A tryptophan on a β-strand, with a second tryptophan and a tyrosine on nearby loops, gave this site its aromatic character. The target was MoaE, a molybdenum cofactor biosynthesis protein from Methanosarcinales, and the binder was an 87-residue miniprotein. All the structures and binding outcomes described here were computed, not measured.

Target sequence: MIEVTEDDFNVGKILNDAKHPDNGALVTFLGIVRDDGISGMEIESYTDLAVQELNTIEKEALERFNIRSLDVIHRTGTLSVGDNILLIVCGAPHRKDAFAACEYMIDELKKRVQVWKKELHKDGANGKWVGEET

Starting binder: DEELLDGLLEFMRRMAEKAGLPPDLPFIVEIDGEEAVLASIDDVLAYVRANGPRAVEIRAAGEGDEPVERWARNFQASLERLRRLLQ

Here is the predicted structure of the unmutated complex.
């Protein structure tokens, strides 16, 4: 399941739904908005292209690693410190493949999926839009 | 195919506006070794639309502030990704 959405997500529900009898391991990466002296972040992406890039990376991971599933949810919109940004859930028979595939997804996502970010500040002096690969 | 390109072009227009880029900012666009000097962001978008997602280089024609150069690099990168997806 690949999503790029403004909606928040329930991590616990997604993890439970990702369980499968053939898998001995789930590996999860949860990206959150960090307090680097900001109050939040605005995130924009061309959703259709981002989803197609994520689907391509998922297909690559399924071909390269002995995994059963790789779920990705990336948020867009206005987020506050502590909000979820990114969830990756990788299910595999064995933990080594699950960790390897999760790392591959993170690394490729940051290289290939374009996300624009703007830092928000409490005093109203907002940052500028910065295009970067996440 | 054309829907993905049109959506990318509209997204890039919106991001240029959000970044505060002047609409009449000149760019150099190179496609297959041929350069075009284009007088505005809208001219760049129209030129790319007419030529499709091909091997494209995009850069500021004059002084290039960081937001301008970053917009151009991201647009070029997005076109390259779209081109690869369509092959």

That strand residue was the target's Trp116, and the loop aromatics were Trp129 and Tyr46. The binder met them with its first and third helices. From the first, Leu4 and Leu8 lay against Tyr46, Phe11 and Met15 reached Trp116, and Arg14 and Lys18 paired with the target's Glu44. The third helix set Trp71 and Asn74 against Trp116. Each mutant was built on the best design so far, the parent, and compared with it.

The first mutant changed proline 67 to aspartate in the binder's third helix, where the proline had no steady contact with the target. The edit raised the predicted affinity. Asp67 formed a salt bridge with the target's Lys128, and the binder's Arg70 traded its contact with Val130 for a hydrogen bond to the backbone of Trp129. An acid facing a lysine was a plausible source of the gain, and this mutant became the parent.

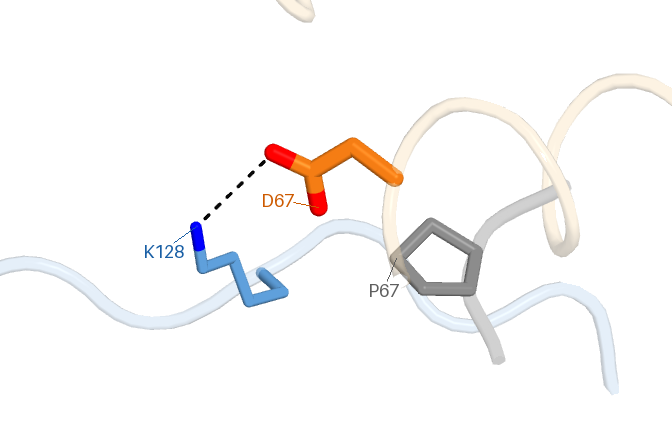
Proline 67 to aspartate beside the target's Lys128, with the old side chain gray, the new one orange and target residues blue. Dashes in these pictures mark polar contacts in a single prediction; the text counts only contacts that most of the models share.

Further along that helix, arginine 81 was changed to serine. The arginine had lain against the target's Arg112 and Gln114 and hydrogen-bonded to the Arg112 backbone. With the edit applied, contact with the target was predicted to strengthen. Ser81 touched Leu49 and hydrogen-bonded to Glu53, while the binder's Asn74 gained a hydrogen bond to Trp116. Removing a long, positive side chain from beside a target arginine may have let the helix settle more comfortably. The serine was carried forward.

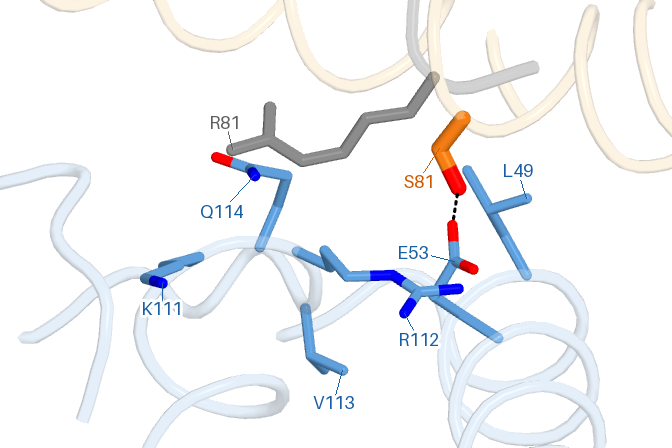
Arginine 81 to serine, with the target's Leu49, Glu53, Arg112 and Gln114 among the residues drawn.

Next came alanine 72 to arginine, at a third-helix position without a steady partner on the target. The computed call for binding was flat. The arginine found no partner either, so its charge presumably had little to act on. The parent stayed as it was.

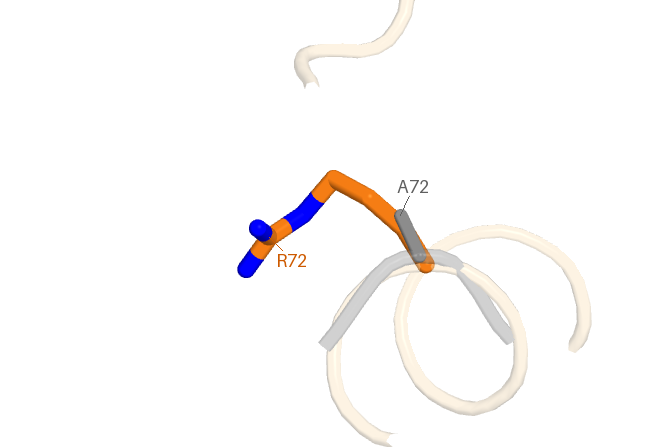
Alanine 72 to arginine, with no target residue close enough to draw.

Valine 48 to isoleucine altered the binder's second helix, where the valine lay clear of the target. This mutant was expected to bind about as well as the parent. The isoleucine also stayed out of contact, as one might expect of a conservative swap away from the interface, and it was not kept.

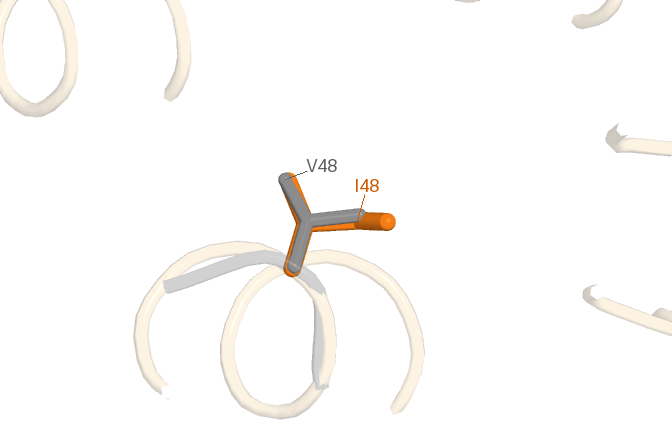
Valine 48 to isoleucine, with no target residue in drawing range.

One mutant combined lysine 18 to phenylalanine with alanine 77 to tyrosine. The lysine had formed a salt bridge with the target's Glu44 and rested on Trp129, and the alanine had touched Gln114. Predicted binding fell steeply. Phe18 now met the target's Lys118 and Tyr77 its Lys111, while the binder's Leu4 and Phe11 lost contacts, suggesting a shifted pose. The lost charge pair, the added bulk or both could have been responsible, and neither edit was kept.

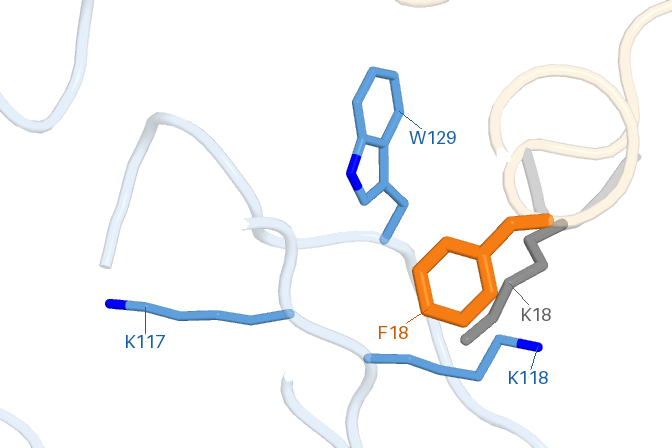
Lysine 18 to phenylalanine near the target's Lys117, Lys118 and Trp129, with the old binder laid onto the new pose.

In the first helix, leucine 4 to phenylalanine was paired with leucine 8 to alanine. Both leucines had packed against the target's Tyr46, and Leu4 had also touched Asp48 and made a backbone hydrogen bond to Tyr46. The predicted direction for binding was sharply downward. Both replacements still touched Tyr46, and Phe4 reached Gln52, but the hydrogen bond was gone and the binder's Trp71 came away from Trp116. Reshaping this end may have disturbed the seating of both helices, though neither edit could be blamed individually. The leucines stayed.

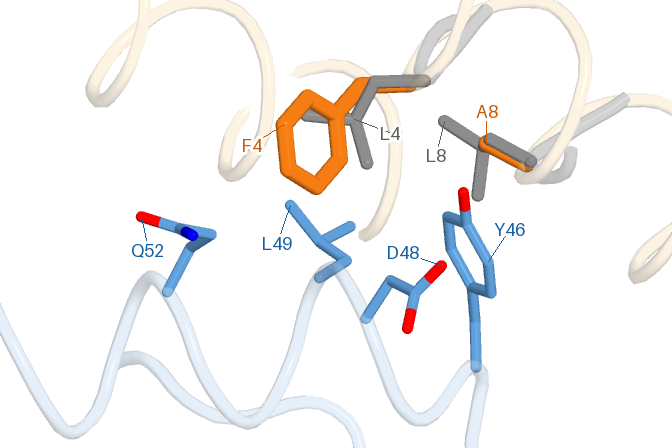
Leucine 4 to phenylalanine and leucine 8 to alanine, with the target's Tyr46, Asp48, Leu49 and Gln52.

Aspartate 67 to proline then restored the binder's original residue, at a point when the aspartate only grazed the target's Lys128. The edit left predicted affinity about unchanged. The proline again made no steady contact. Evidently the salt bridge was dispensable in this background, which tempered the earlier gain. The parent retained Asp67.

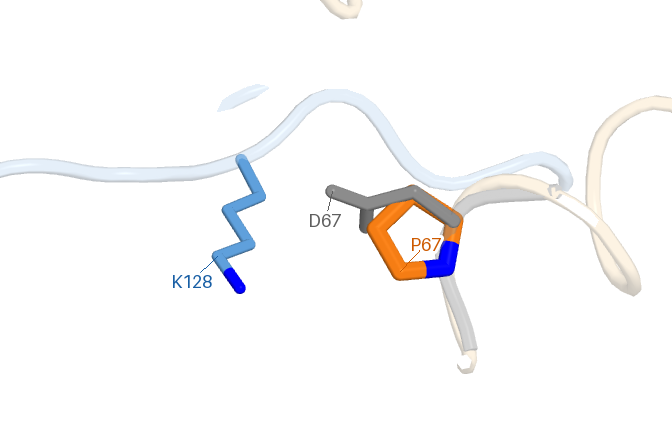
Aspartate 67 to proline beside the target's Lys128.

Arginine 70 to tryptophan and serine 78 to leucine were made together in the third helix. The arginine had rested on the target's Val130, and the serine had only brushed Leu49 and Gln114. With both edits, the modelled interaction strengthened. Trp70 lay against Trp116, Trp129 and Val130, and Leu78 against Gln114 and Trp116. The binder's Trp71 also gained contact with Trp129, and its Phe75 with Trp116. Fuller nonpolar burial of the target's tryptophans was the likely reason, although the credit could not be divided between the edits. This mutant became the parent.

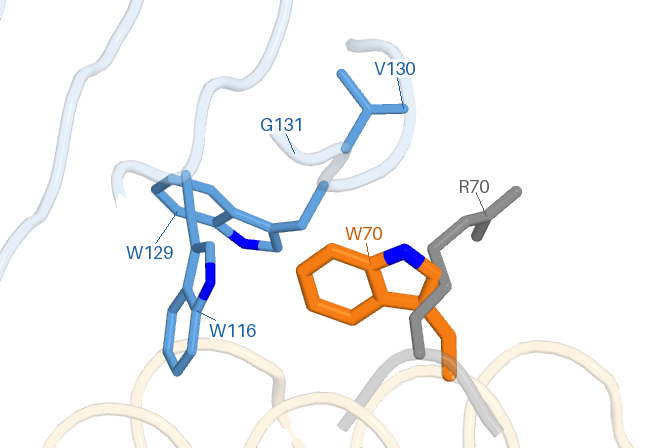
Arginine 70 to tryptophan, with the target's Trp116, Trp129, Val130 and Gly131.

Alanine 60 to proline fell in the binder's third strand, where the alanine made no steady target contact. Here the call was for weaker binding in the model. The proline made none either, yet the binder's Leu4 left Tyr46 and Asp48, and its Lys18 left Trp129. Proline lacks the amide hydrogen used in strand pairing, so it may have distorted the supporting fold. The alanine stayed.

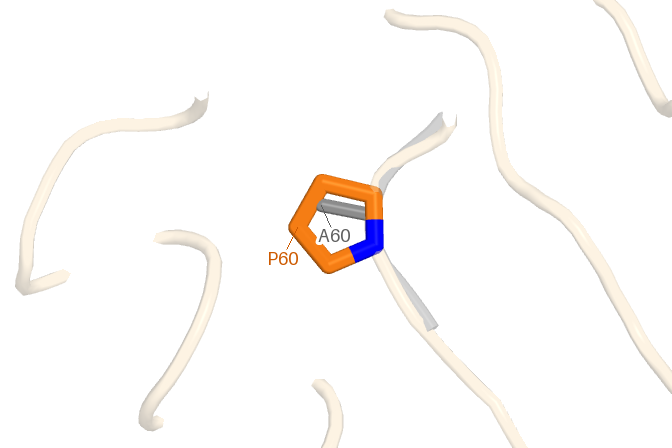
Alanine 60 to proline, with no target residue near enough to show.

Another mutant carried phenylalanine 11 to histidine and asparagine 74 to histidine. The phenylalanine had spanned the target's Glu44, Ser45, Tyr46 and Trp116, and the asparagine had packed against Trp116 and hydrogen-bonded to it. The mutant was predicted to bind less avidly than the parent. His74 preserved both interactions, but His11 reached only Ser45 and Tyr46. That cast suspicion on position 11, though the pair alone could not settle the matter. It was set aside.

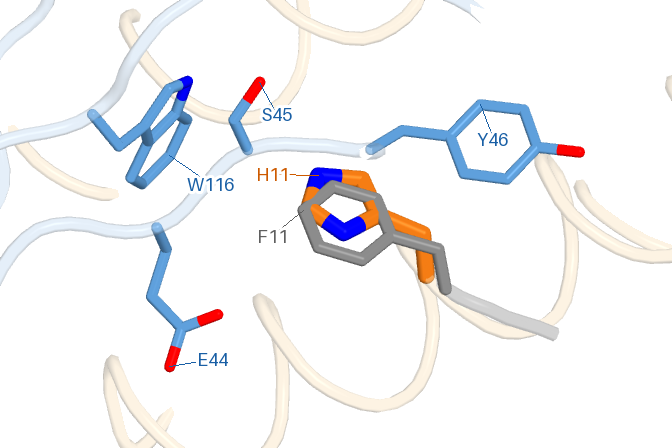
Phenylalanine 11 to histidine in the double mutant, with the target's Glu44, Ser45, Tyr46 and Trp116.

Phenylalanine 11 to histidine was then made alone, replacing the ring that linked the target's Tyr46 and Trp116. Predicted binding went down. His11 touched only Tyr46, the binder's Arg14 lost its salt bridge with Glu44, and its Trp71 lost both target tryptophans. A smaller, more polar ring apparently could not fill the same space, so the phenylalanine stayed.

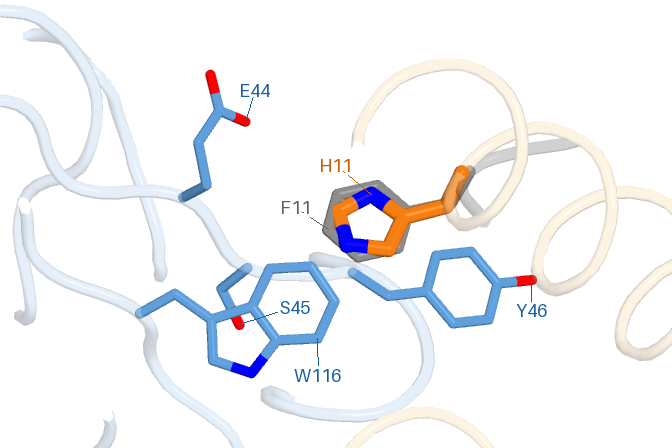
Phenylalanine 11 to histidine alone, with the target's Glu44, Ser45, Tyr46 and Trp116.

Asparagine 74 to histidine was likewise made alone, at the residue hydrogen-bonded to the target's Trp116. The direction of computed binding was downward. His74 still lay against Trp116, this time without the hydrogen bond. Because that bond had survived in the double mutant, the safer inference was that the compact amide fitted better than a ring. Asn74 was retained.

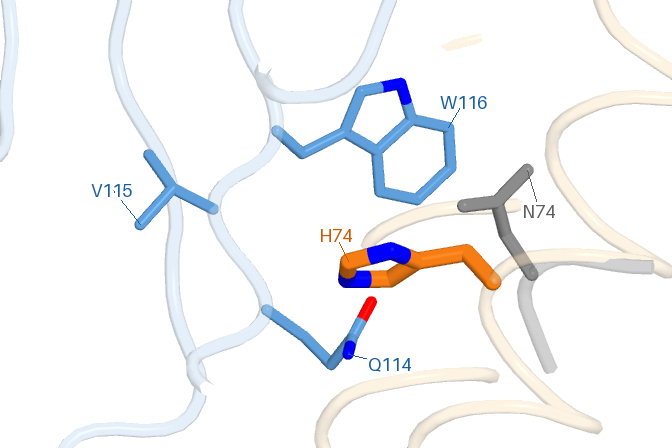
Asparagine 74 to histidine, with the target's Gln114, Val115 and Trp116.

Serine 81 to isoleucine replaced a binder residue that by now only skimmed the target's Leu49, Glu53, Arg112 and Gln114. The edit lowered the predicted affinity. Ile81 packed against Leu49, Glu53 and Gln114, so the added contact brought no benefit. A branched, greasy side chain probably sat poorly among mostly polar neighbours, and it was not kept.

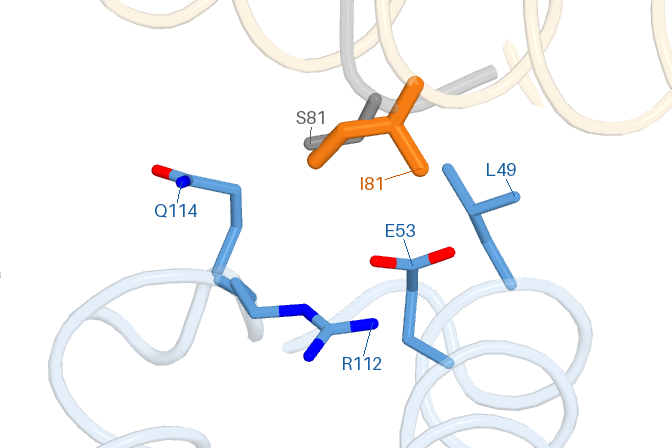
Serine 81 to isoleucine, with the target's Leu49, Glu53, Arg112 and Gln114.

The same lightly engaged position was tried as serine 81 to tyrosine. Contact with the target was expected to weaken greatly. Tyr81 hydrogen-bonded to the target's Glu53 and the backbone of Leu49, but the binder's Met15, Trp71 and Phe75 all came off Trp116. The ring seemed to prop the binder away from the centre of the site. Serine, the smallest residue tried here, remained.

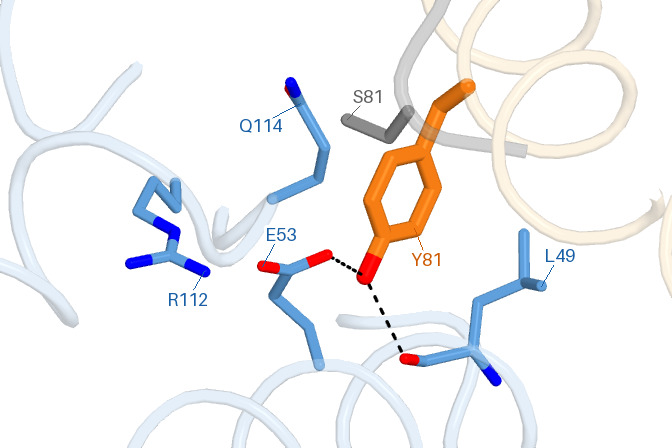
Serine 81 to tyrosine, with the target's Leu49, Glu53, Arg112 and Gln114.

Phenylalanine 11 to tyrosine added a hydroxyl to the ring lying between the target's Glu44, Ser45, Tyr46 and Trp116. The computed verdict was that binding went down. Tyr11 kept only Ser45 and Tyr46, while the binder's Met15 lost Trp116 and its Arg14 lost Glu44. Taken with the histidine, this suggested a snug spot that disfavoured polar rings, whether smaller or larger. The parent was unchanged.

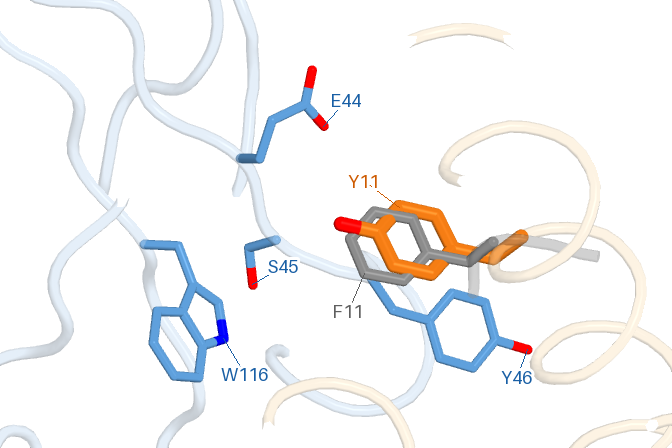
Phenylalanine 11 to tyrosine, with the target's Glu44, Ser45, Tyr46 and Trp116.

Tryptophan 71 to alanine was made where the binder's indole had packed against the target's Trp116 and Trp129. This mutant was predicted to bind far less avidly than the parent. Ala71 made no steady contact, and the neighbouring Trp70 slipped off the target's Val130. A methyl group presumably left a gap in the aromatic cluster, and the tryptophan stayed.

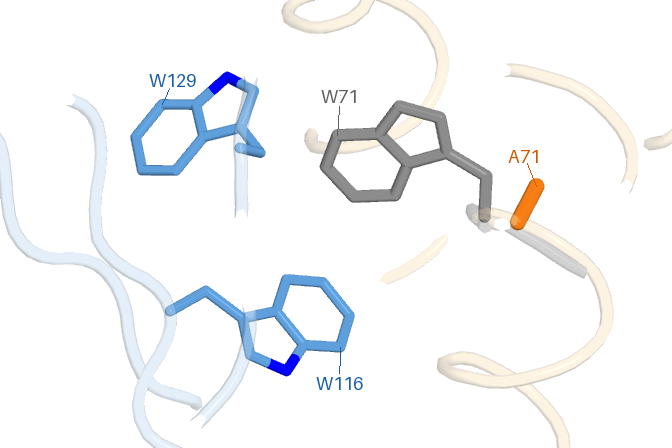
Tryptophan 71 to alanine, with the target's Trp116 and Trp129.

Leucine 8 to glutamine changed a first-helix residue that had rested on the target's Tyr46 and Leu49. Modelled binding declined. Gln8 still touched Tyr46 but no longer Leu49. A polar amide was probably a poor cover for this nonpolar patch, and the leucine was retained.

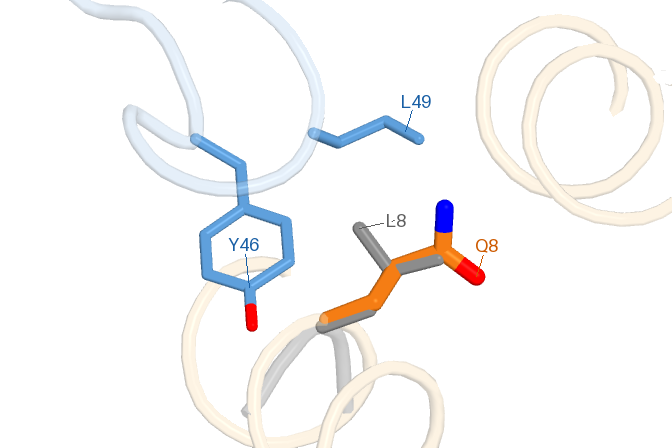
Leucine 8 to glutamine, with the target's Tyr46 and Leu49.

Phenylalanine 75 to glutamate altered a third-helix residue that had lain against the target's Trp116. The predicted direction for binding was steeply downward. Glu75 found no steady partner, and the binder's Trp71 lost Trp129. Putting a charge in place of a ring likely disrupted the nonpolar cluster, and perhaps the binder's own packing too. The edit was not kept.

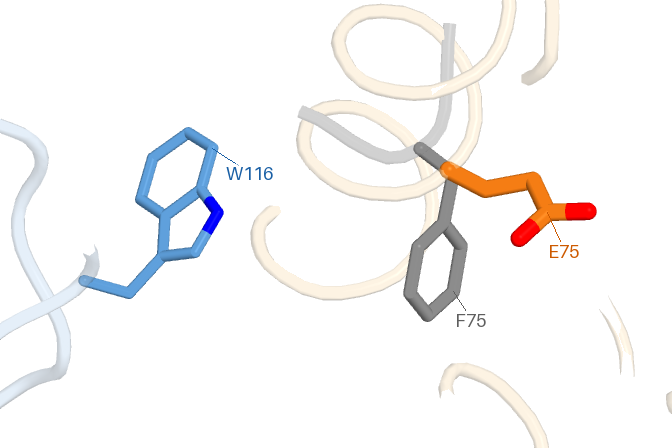
Phenylalanine 75 to glutamate beside the target's Trp116.

The best design overall carried proline 67 to aspartate, arginine 70 to tryptophan, serine 78 to leucine and arginine 81 to serine. It was predicted to bind far better than the starting binder, with a confidently modelled interface.

Final binder: DEELLDGLLEFMRRMAEKAGLPPDLPFIVEIDGEEAVLASIDDVLAYVRANGPRAVEIRAAGEGDEDVEWWARNFQALLESLRRLLQ

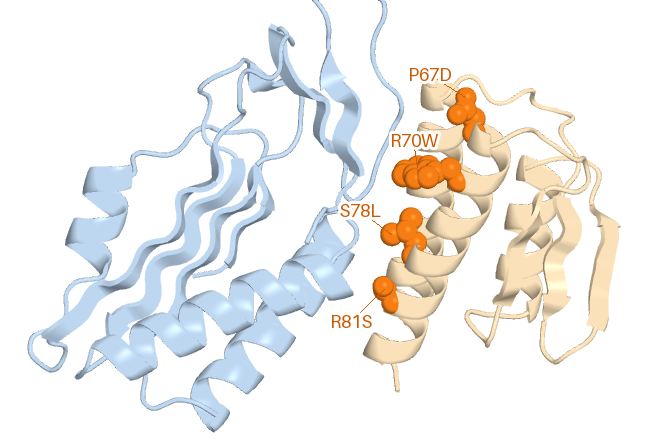
The whole final complex, with the target pale blue, the binder pale orange and the side chains that differ from the start as orange spheres.

The predictions favoured a binder that enclosed the target's Trp116 and Trp129 in large nonpolar side chains. That meant phenylalanine at binder positions 11 and 75 and tryptophan at 71, joined by Met15 and by Trp70 and Leu78, which were tested only as a pair. Asparagine was preferred to histidine at 74, beside Trp116. Leucines at 4 and 8 covered the target's Tyr46, and Arg14 and Lys18 supplied positive charge opposite Glu44, though of these four only Leu8 was changed alone. Position 81 did best with a small polar residue, while the acid at 67 appeared optional. The predictions argued against polar rings at 11, glutamine at 8, trimming 71, a charge at 75, bulk at 81 and proline in the supporting strand, and they did not reward new peripheral contacts that came at the expense of the packing on Trp116.